# Mutating a nanobody against a Chryseobacterium ATP-grasp domain-containing protein

Target: MDKVTNIKGFDTLDLESMVFTSEVVEWELEVRCFVLNNQLITHSSYWRNDAFDTSPLSGSEQKELFDFFENFIQQYGETLPKAIVLDFGIIKGKGWALIEANPAWCSDLYTCDAEKALEVIVKSCFKN

Starting nanobody, numbered sequentially: EVQLVESGGGLVQAGGSLRLSCVASGITLKGSILDWYRQPPGNERDWVATIYDDATAYADSVKGRFTVSRDNAKNTLYLQMNSLEPEDTATYYCWDLRSKIWGQGTLVTVSS

All structures and binding outcomes here are computed predictions, not laboratory measurements.

## Asp53Ser + Ala55Ile + Tyr58Thr + Leu97Arg

In the binder's CDR2, Asp53 grazes target Gln39, Ala55 meets Phe66, and Tyr58 skims Gly59 and Ser60. Its CDR3 Leu97 lies against target Asp67 and Glu70. If I introduce these mutations, does binding go down?

Prediction: No, it goes up, making this the best design so far. Ser53 hydrogen-bonds to target Gln39, Ile55 adds Leu40, Ile41 and His43 to its contacts, and Arg97 forms a salt bridge with Asp67. Broader nonpolar contact may help, though no mutation is isolated.

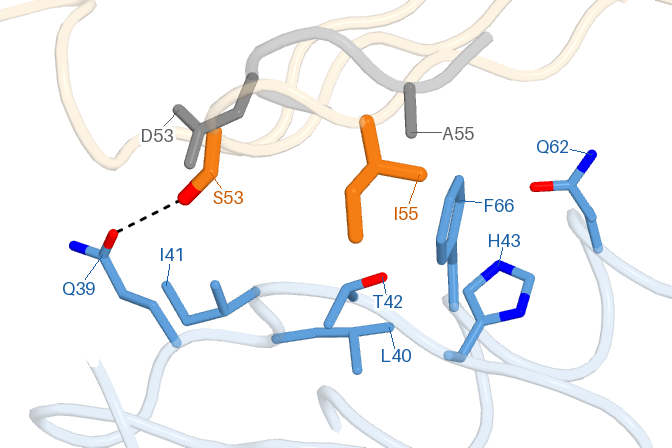
Ala55Ile and Asp53Ser near target Gln39, Leu40 and Phe66, with old side chains gray, new ones orange and target residues blue. The close-ups each come from a single predicted structure, whose polar contacts are dashed; a bond that most other predictions lack is treated as absent in the text.

## Tyr52Leu + Ser53Asp + Ile55Val + Thr58Tyr

Binder Tyr52, in CDR2, rests against target Leu40 and Phe69, beside Ser53 and Ile55; Thr58 skims target Gly59. Keep, cut, or indifferent?

Prediction: Cut; binding worsens sharply. No reliable complex emerges. Shrinking two hydrophobic side chains may leave the target underfilled.

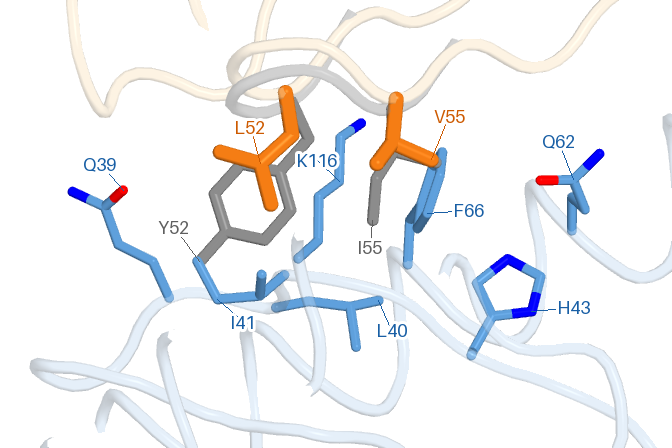
Ile55Val and Tyr52Leu, overlaid on the earlier pose near target Leu40 and Phe66.

## Gly31Tyr + Thr50Trp + Tyr52Met + Ser53Gln

Besides Tyr52 and Ser53, this alters binder Gly31 (CDR1), grazing target Gln39, and Thr50 (CDR2), touching Phe66. Is it likely to hurt the interaction?

Prediction: Yes, badly, so it is dropped. Its placement is uncertain; the added bulk may not fit.

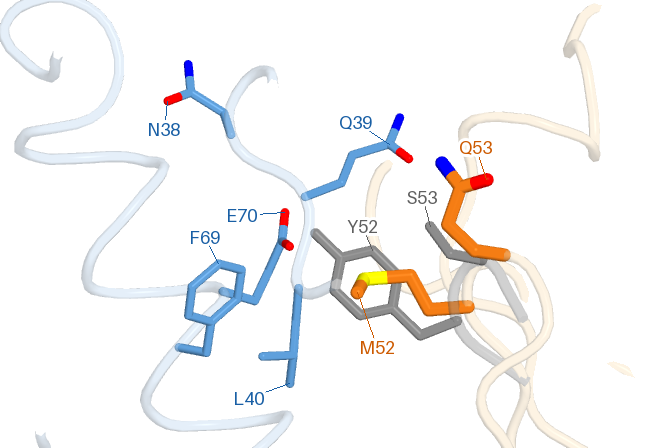
Tyr52Met and Ser53Gln, overlaid on the earlier pose near target Gln39 and Leu40.

## Gly31Leu + Tyr52Gln + Ser53Leu + Arg98Trp

Binder Arg98, in CDR3, forms a salt bridge with target Glu70; the other three sit around target Gln39 and Leu40. Does binding go down?

Prediction: Yes, it drops, and the mutant is set aside. Binder Gln52 touches target Phe66 instead of Leu40 and Phe69. Leu53 cannot make serine's hydrogen bond, nor Trp98 the salt bridge. Any of these losses could matter.

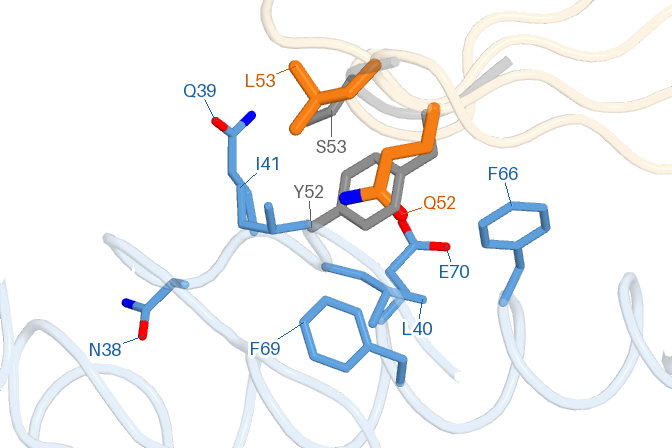
Tyr52Gln and Ser53Leu near target Gln39, Leu40 and Phe66.

## Tyr52Ile + Ser53Glu + Arg97Phe + Arg98Lys

Binder Tyr52 and Ser53 meet target Leu40 and Gln39, while the arginines pair with Asp67 and Glu70. What is the call: keep, cut, or indifferent?

Prediction: Cut; binding is much weaker. With no dependable pose, contacts cannot identify the cause.

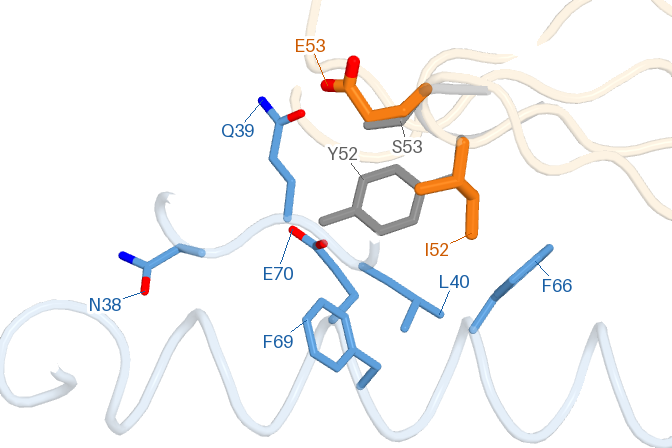
Tyr52Ile and Ser53Glu, overlaid on the earlier pose near target Gln39 and Leu40.

## Ile33Val

Binder Ile33, in CDR1, leans against target Glu70. Is removing one carbon likely to hurt?

Prediction: No, it should help, and this becomes the best design so far. Val33 keeps the contact, while binder Asp54 gains a salt bridge with target Lys116 and Arg97 reaches Glu70. The smaller side chain may let the loops settle better.

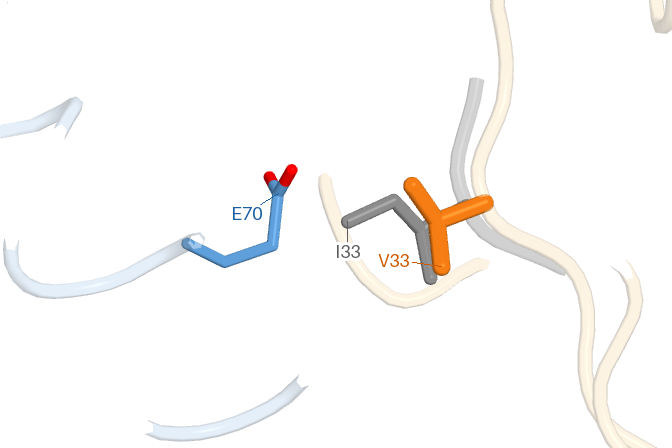
Ile33Val beside target Glu70.

## Tyr52Lys + Ser53Gln + Ile55Phe + Ala57Ser

Binder Tyr52 now contacts target Leu40, Phe66 and Phe69 and hydrogen-bonds to Glu70; Ser53 bonds to Leu40's backbone. Binder Ile55 and Ala57 both touch target Phe66. Does this mutant lower binding?

Prediction: Yes, steeply, so it is discarded. No trustworthy pose appears. Lysine's charge probably suits the hydrophobic patch poorly.

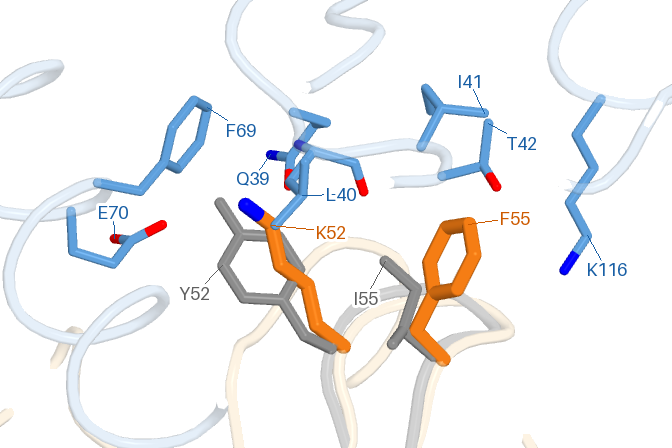
Tyr52Lys and Ile55Phe, overlaid on the earlier pose near target Leu40 and Phe69.

## Asp54Tyr + Thr56Glu + Thr58His + Arg97Met

Binder Asp54 pairs with target Lys116, while Thr56 and Thr58 skim Gln62 and Gly59. Binder Arg97 pairs with target Asp67 but sits near positive Lys63. Keep, cut, or indifferent?

Prediction: Keep; binding improves, giving a new best design so far. The three CDR2 replacements make only glancing contact. Met97 lies against target Asp67 and Glu70, and binder Asp35 regains its starting salt bridge with Lys63. Relieving repulsion may outweigh the two lost salt bridges, though the mutations are not separated.

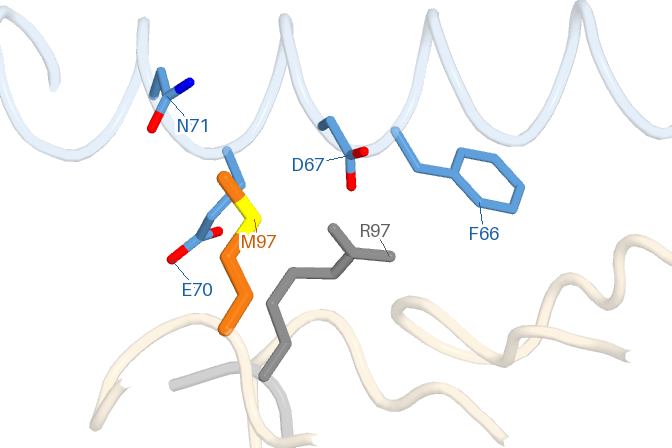
Arg97Met near target Asp67 and Glu70.

## Tyr52Asp + Ser53Asn + Ile55Phe + Arg98Asn

Binder Tyr52 and Arg98 both hold target Glu70; Ser53 and Ile55 meet Leu40. Could you say whether this mutant hurts binding?

Prediction: Yes, severely; it is rejected. Binder Asp52 puts negative charge near target Glu70, and Asn98 makes no lasting contact. These changes probably outweigh Phe55's wider reach and Asn53's hydrogen bond to target Gln39.

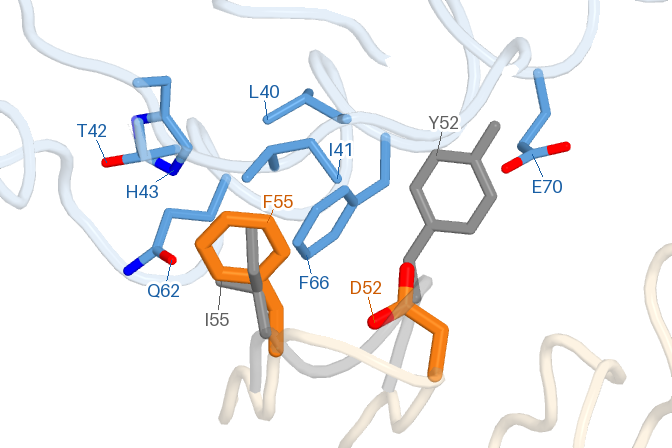
Ile55Phe and Tyr52Asp near target Leu40, Phe66 and Glu70.

## Val33Leu + Thr50Val + Tyr52Phe + Ser53Asp

Binder Val33, Thr50 and Tyr52 surround target Phe66, and Ser53 bonds to Leu40's backbone. If I swap all four, does binding fall?

Prediction: Yes, a long way, so none is kept. Most contacts survive, but Phe52 lacks the hydroxyl that bonds to target Glu70. Crowding by Leu33 or charge from Asp53 may contribute; the contacts do not explain so large a drop.

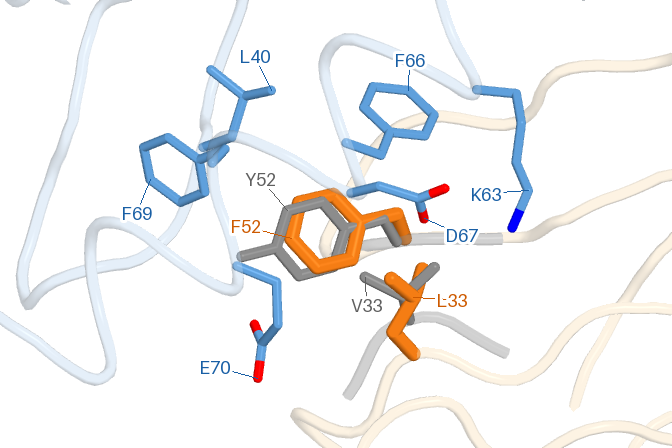
Tyr52Phe and Val33Leu near target Phe66 and Glu70.

## Gly31Arg + Tyr52Val + Ser53Met + Ile55Tyr

Binder Gly31 grazes target Glu70, and the other three converge on Leu40. Keep, cut, or indifferent?

Prediction: Cut; binding worsens greatly. Binder Tyr55 hydrogen-bonds to target Thr42 and His43's backbone, but Val52 retains only Phe66, and Met53 loses the backbone bond. The new bonds apparently cannot compensate for abandoning target Leu40.

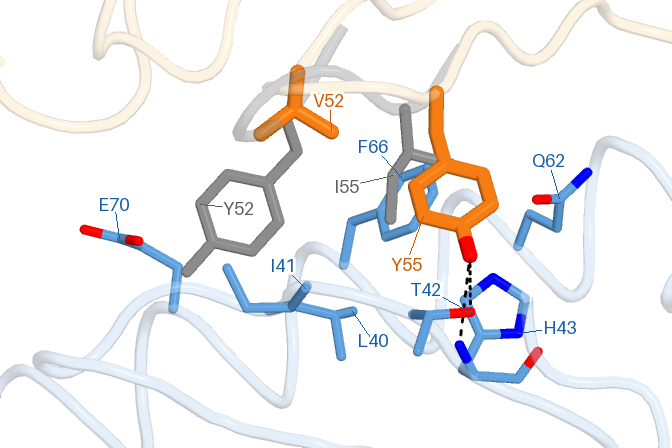
Ile55Tyr and Tyr52Val near target Thr42, His43 and Phe66.

## Tyr52Glu + Ser53Gly + Tyr54Arg + Arg98His

Binder Tyr52 and Arg98 engage target Glu70, Ser53 holds Leu40's backbone, and Tyr54 brushes Gln39. Is this mutant likely to hurt?

Prediction: Yes, considerably; it is dropped. The pose is unresolved, but Glu52 could repel target Glu70 just as the salt bridge from Arg98 is removed.

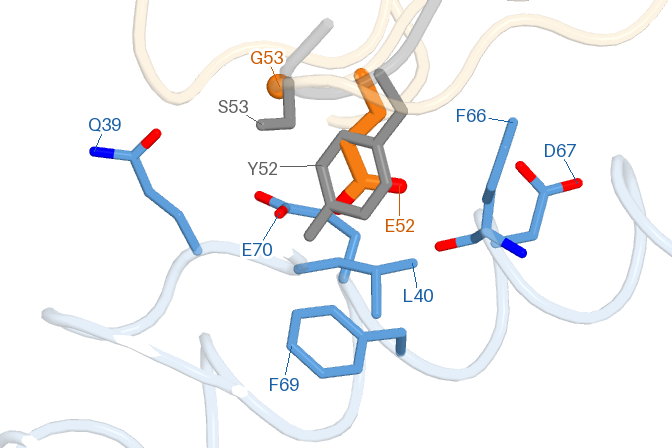
Tyr52Glu and Ser53Gly, overlaid on the earlier pose near target Leu40 and Glu70.

## Asp35Leu + Thr50Leu + Met97His + Arg98Leu

Binder Asp35 (CDR1) and Arg98 pair with target Lys63 and Glu70; Thr50 touches Phe66, and Met97 touches Asp67 and Glu70. Does binding go down?

Prediction: Yes, it plunges, and the mutant is discarded. Binder Leu35, Leu50 and His97 all meet target Phe66, but both salt bridges vanish. Extra nonpolar contact seems a poor substitute for them.

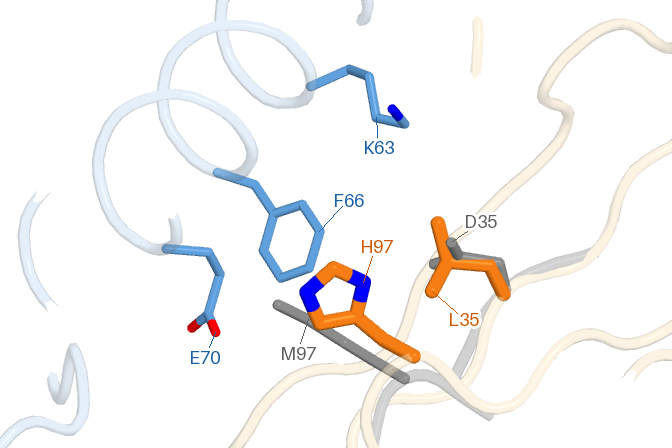
Met97His and Asp35Leu near target Lys63, Phe66 and Glu70, with the old binder overlaid on the new pose.

## Gly31Asn + Asp35Gly + Tyr52Lys + Ile55Pro

Binder Gly31 skims target Glu70, Asp35 pairs with Lys63, and Tyr52 and Ile55 cover Leu40 and Phe66. Keep, cut, or indifferent?

Prediction: Cut; binding is far poorer. No convincing complex forms, plausibly because a salt bridge and hydrophobic cover go together.

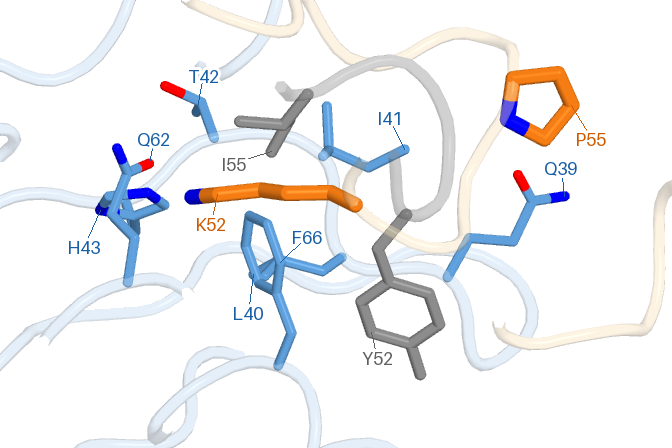
Tyr52Lys and Ile55Pro, overlaid on the earlier pose near target Leu40 and Phe66.

## Thr50Ile + Tyr52Lys + Ser53Gln + Tyr54Arg

This stretch of the binder's CDR2 faces target Phe66, Leu40 and Gln39. Would rewriting it hurt the interaction?

Prediction: Yes, heavily, so it is not kept. As with the other Lys52 mutants, placement is unreliable, again suggesting that charge cannot replace the ring.

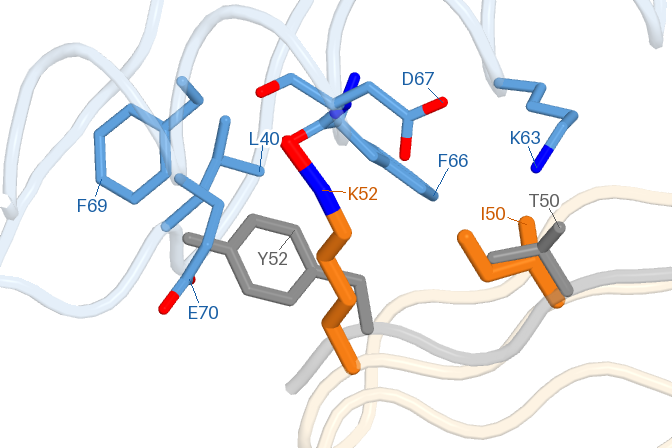
Tyr52Lys and Thr50Ile near target Leu40, Phe66 and Phe69.

## Asp35Gly + Thr50Arg + Tyr52Phe + Ile55Ser

Binder Asp35 pairs with target Lys63, and the other three touch Phe66. Does binding go down?

Prediction: Yes, drastically; the mutant is rejected. No pose is secure. Charged Arg50 and polar Ser55 are probably poor neighbors for target Phe66.

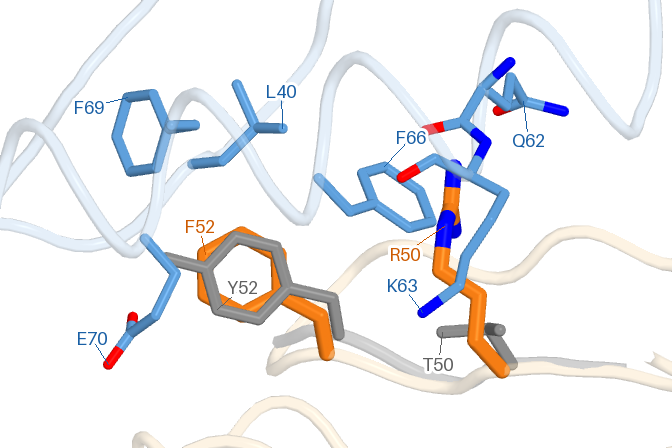
Tyr52Phe and Thr50Arg, overlaid on the earlier pose near target Lys63 and Phe66.

## Ser53Leu

Binder Ser53 hydrogen-bonds to the backbone of target Leu40. Your call on leucine: keep, cut, or indifferent?

Prediction: Cut; binding worsens. Leu53 rests against target Gln39. Binder Tyr52 takes over the backbone bond but loses target Phe69, and Thr50 leaves Phe66. A small hydroxyl-bearing residue seems to seat the loop better.

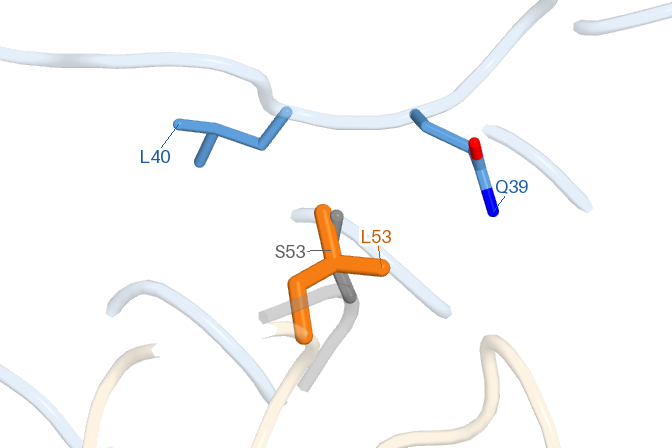
Ser53Leu near target Gln39 and Leu40.

## Tyr52Leu

Binder Tyr52 contacts target Leu40, Phe66 and Phe69 and hydrogen-bonds to Glu70. Is leucine likely to hurt?

Prediction: Yes, it likely does, so tyrosine stays. Leu52 keeps all three hydrophobic partners but loses target Glu70, suggesting that tyrosine's reach and hydroxyl matter.

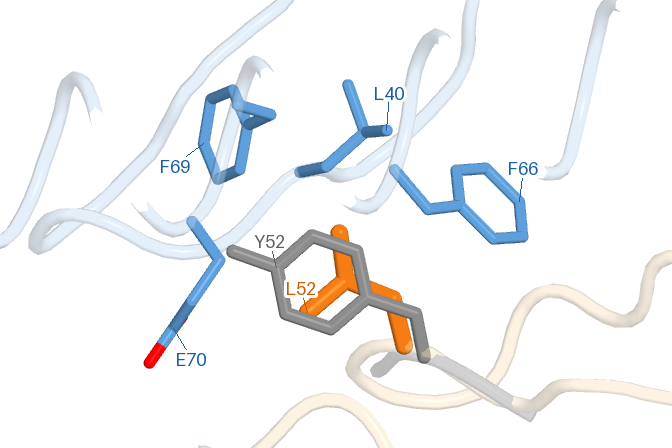
Tyr52Leu near target Leu40, Phe66, Phe69 and Glu70.

## Val33Arg + Tyr52His + Ser53Tyr + Glu56Thr

Binder Val33 and Tyr52 touch target Phe66 and Glu70, Ser53 holds Leu40's backbone, and Glu56 brushes Gln62 and Phe66. Does binding go down?

Prediction: Yes, sharply; the mutant is dropped. Binder Arg33 pairs with target Asp67 but approaches Lys63, whose salt bridge with binder Asp35 disappears. His52 retains only target Phe69, and Tyr53 loses the backbone bond. Repulsion and lost contacts probably combine.

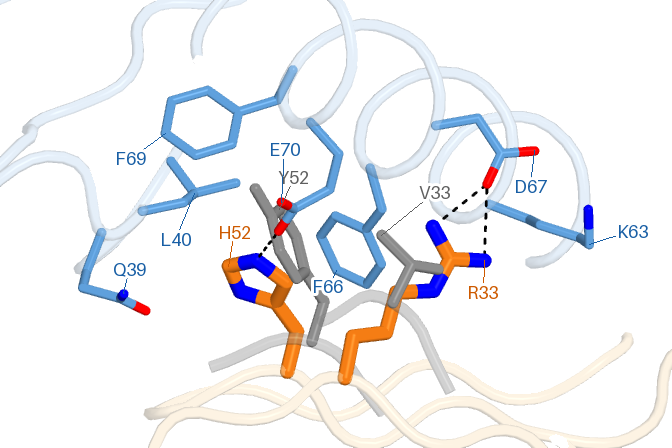
Tyr52His and Val33Arg near target Lys63, Asp67 and Phe69.

## What this target wants

The best design carries Ile33Val + Asp53Ser + Asp54Tyr + Ala55Ile + Thr56Glu + Tyr58His + Leu97Met. It is predicted to bind far better than the start, with a confidently modelled interface.

Final nanobody: EVQLVESGGGLVQAGGSLRLSCVASGITLKGSVLDWYRQPPGNERDWVATIYSYIEAHADSVKGRFTVSRDNAKNTLYLQMNSLEPEDTATYYCWDMRSKIWGQGTLVTVSS

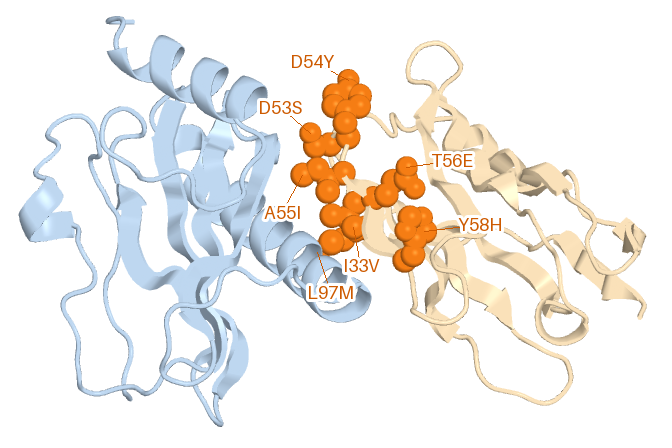
The final complex, with the target pale blue, the binder pale orange and side chains that differ from the start as orange spheres.

The predictions favor covering target Leu40, Phe66 and Phe69 with binder Tyr52, whose hydroxyl also reaches Glu70, supported by hydrophobic Ile55 and compact Val33 and Thr50. Small, polar Ser53 suits the target's Leu40 backbone. Single mutations support the choices at binder positions 33, 52 and 53; the rest is inferred from combinations and contacts.

Along the target helix, they favor acidic binder Asp35 opposite Lys63, basic Arg98 opposite Glu70, and neutral Met97 against Asp67 and Glu70. Binder Trp47, in the framework, covers target Gly59, Ser60 and Lys63, and Ala57 meets Gln62. Binder positions 54, 56 and 58 touch only lightly.

They argue against replacing binder Tyr52, enlarging Ser53, removing the two salt bridges, or placing positive charge near target Lys63.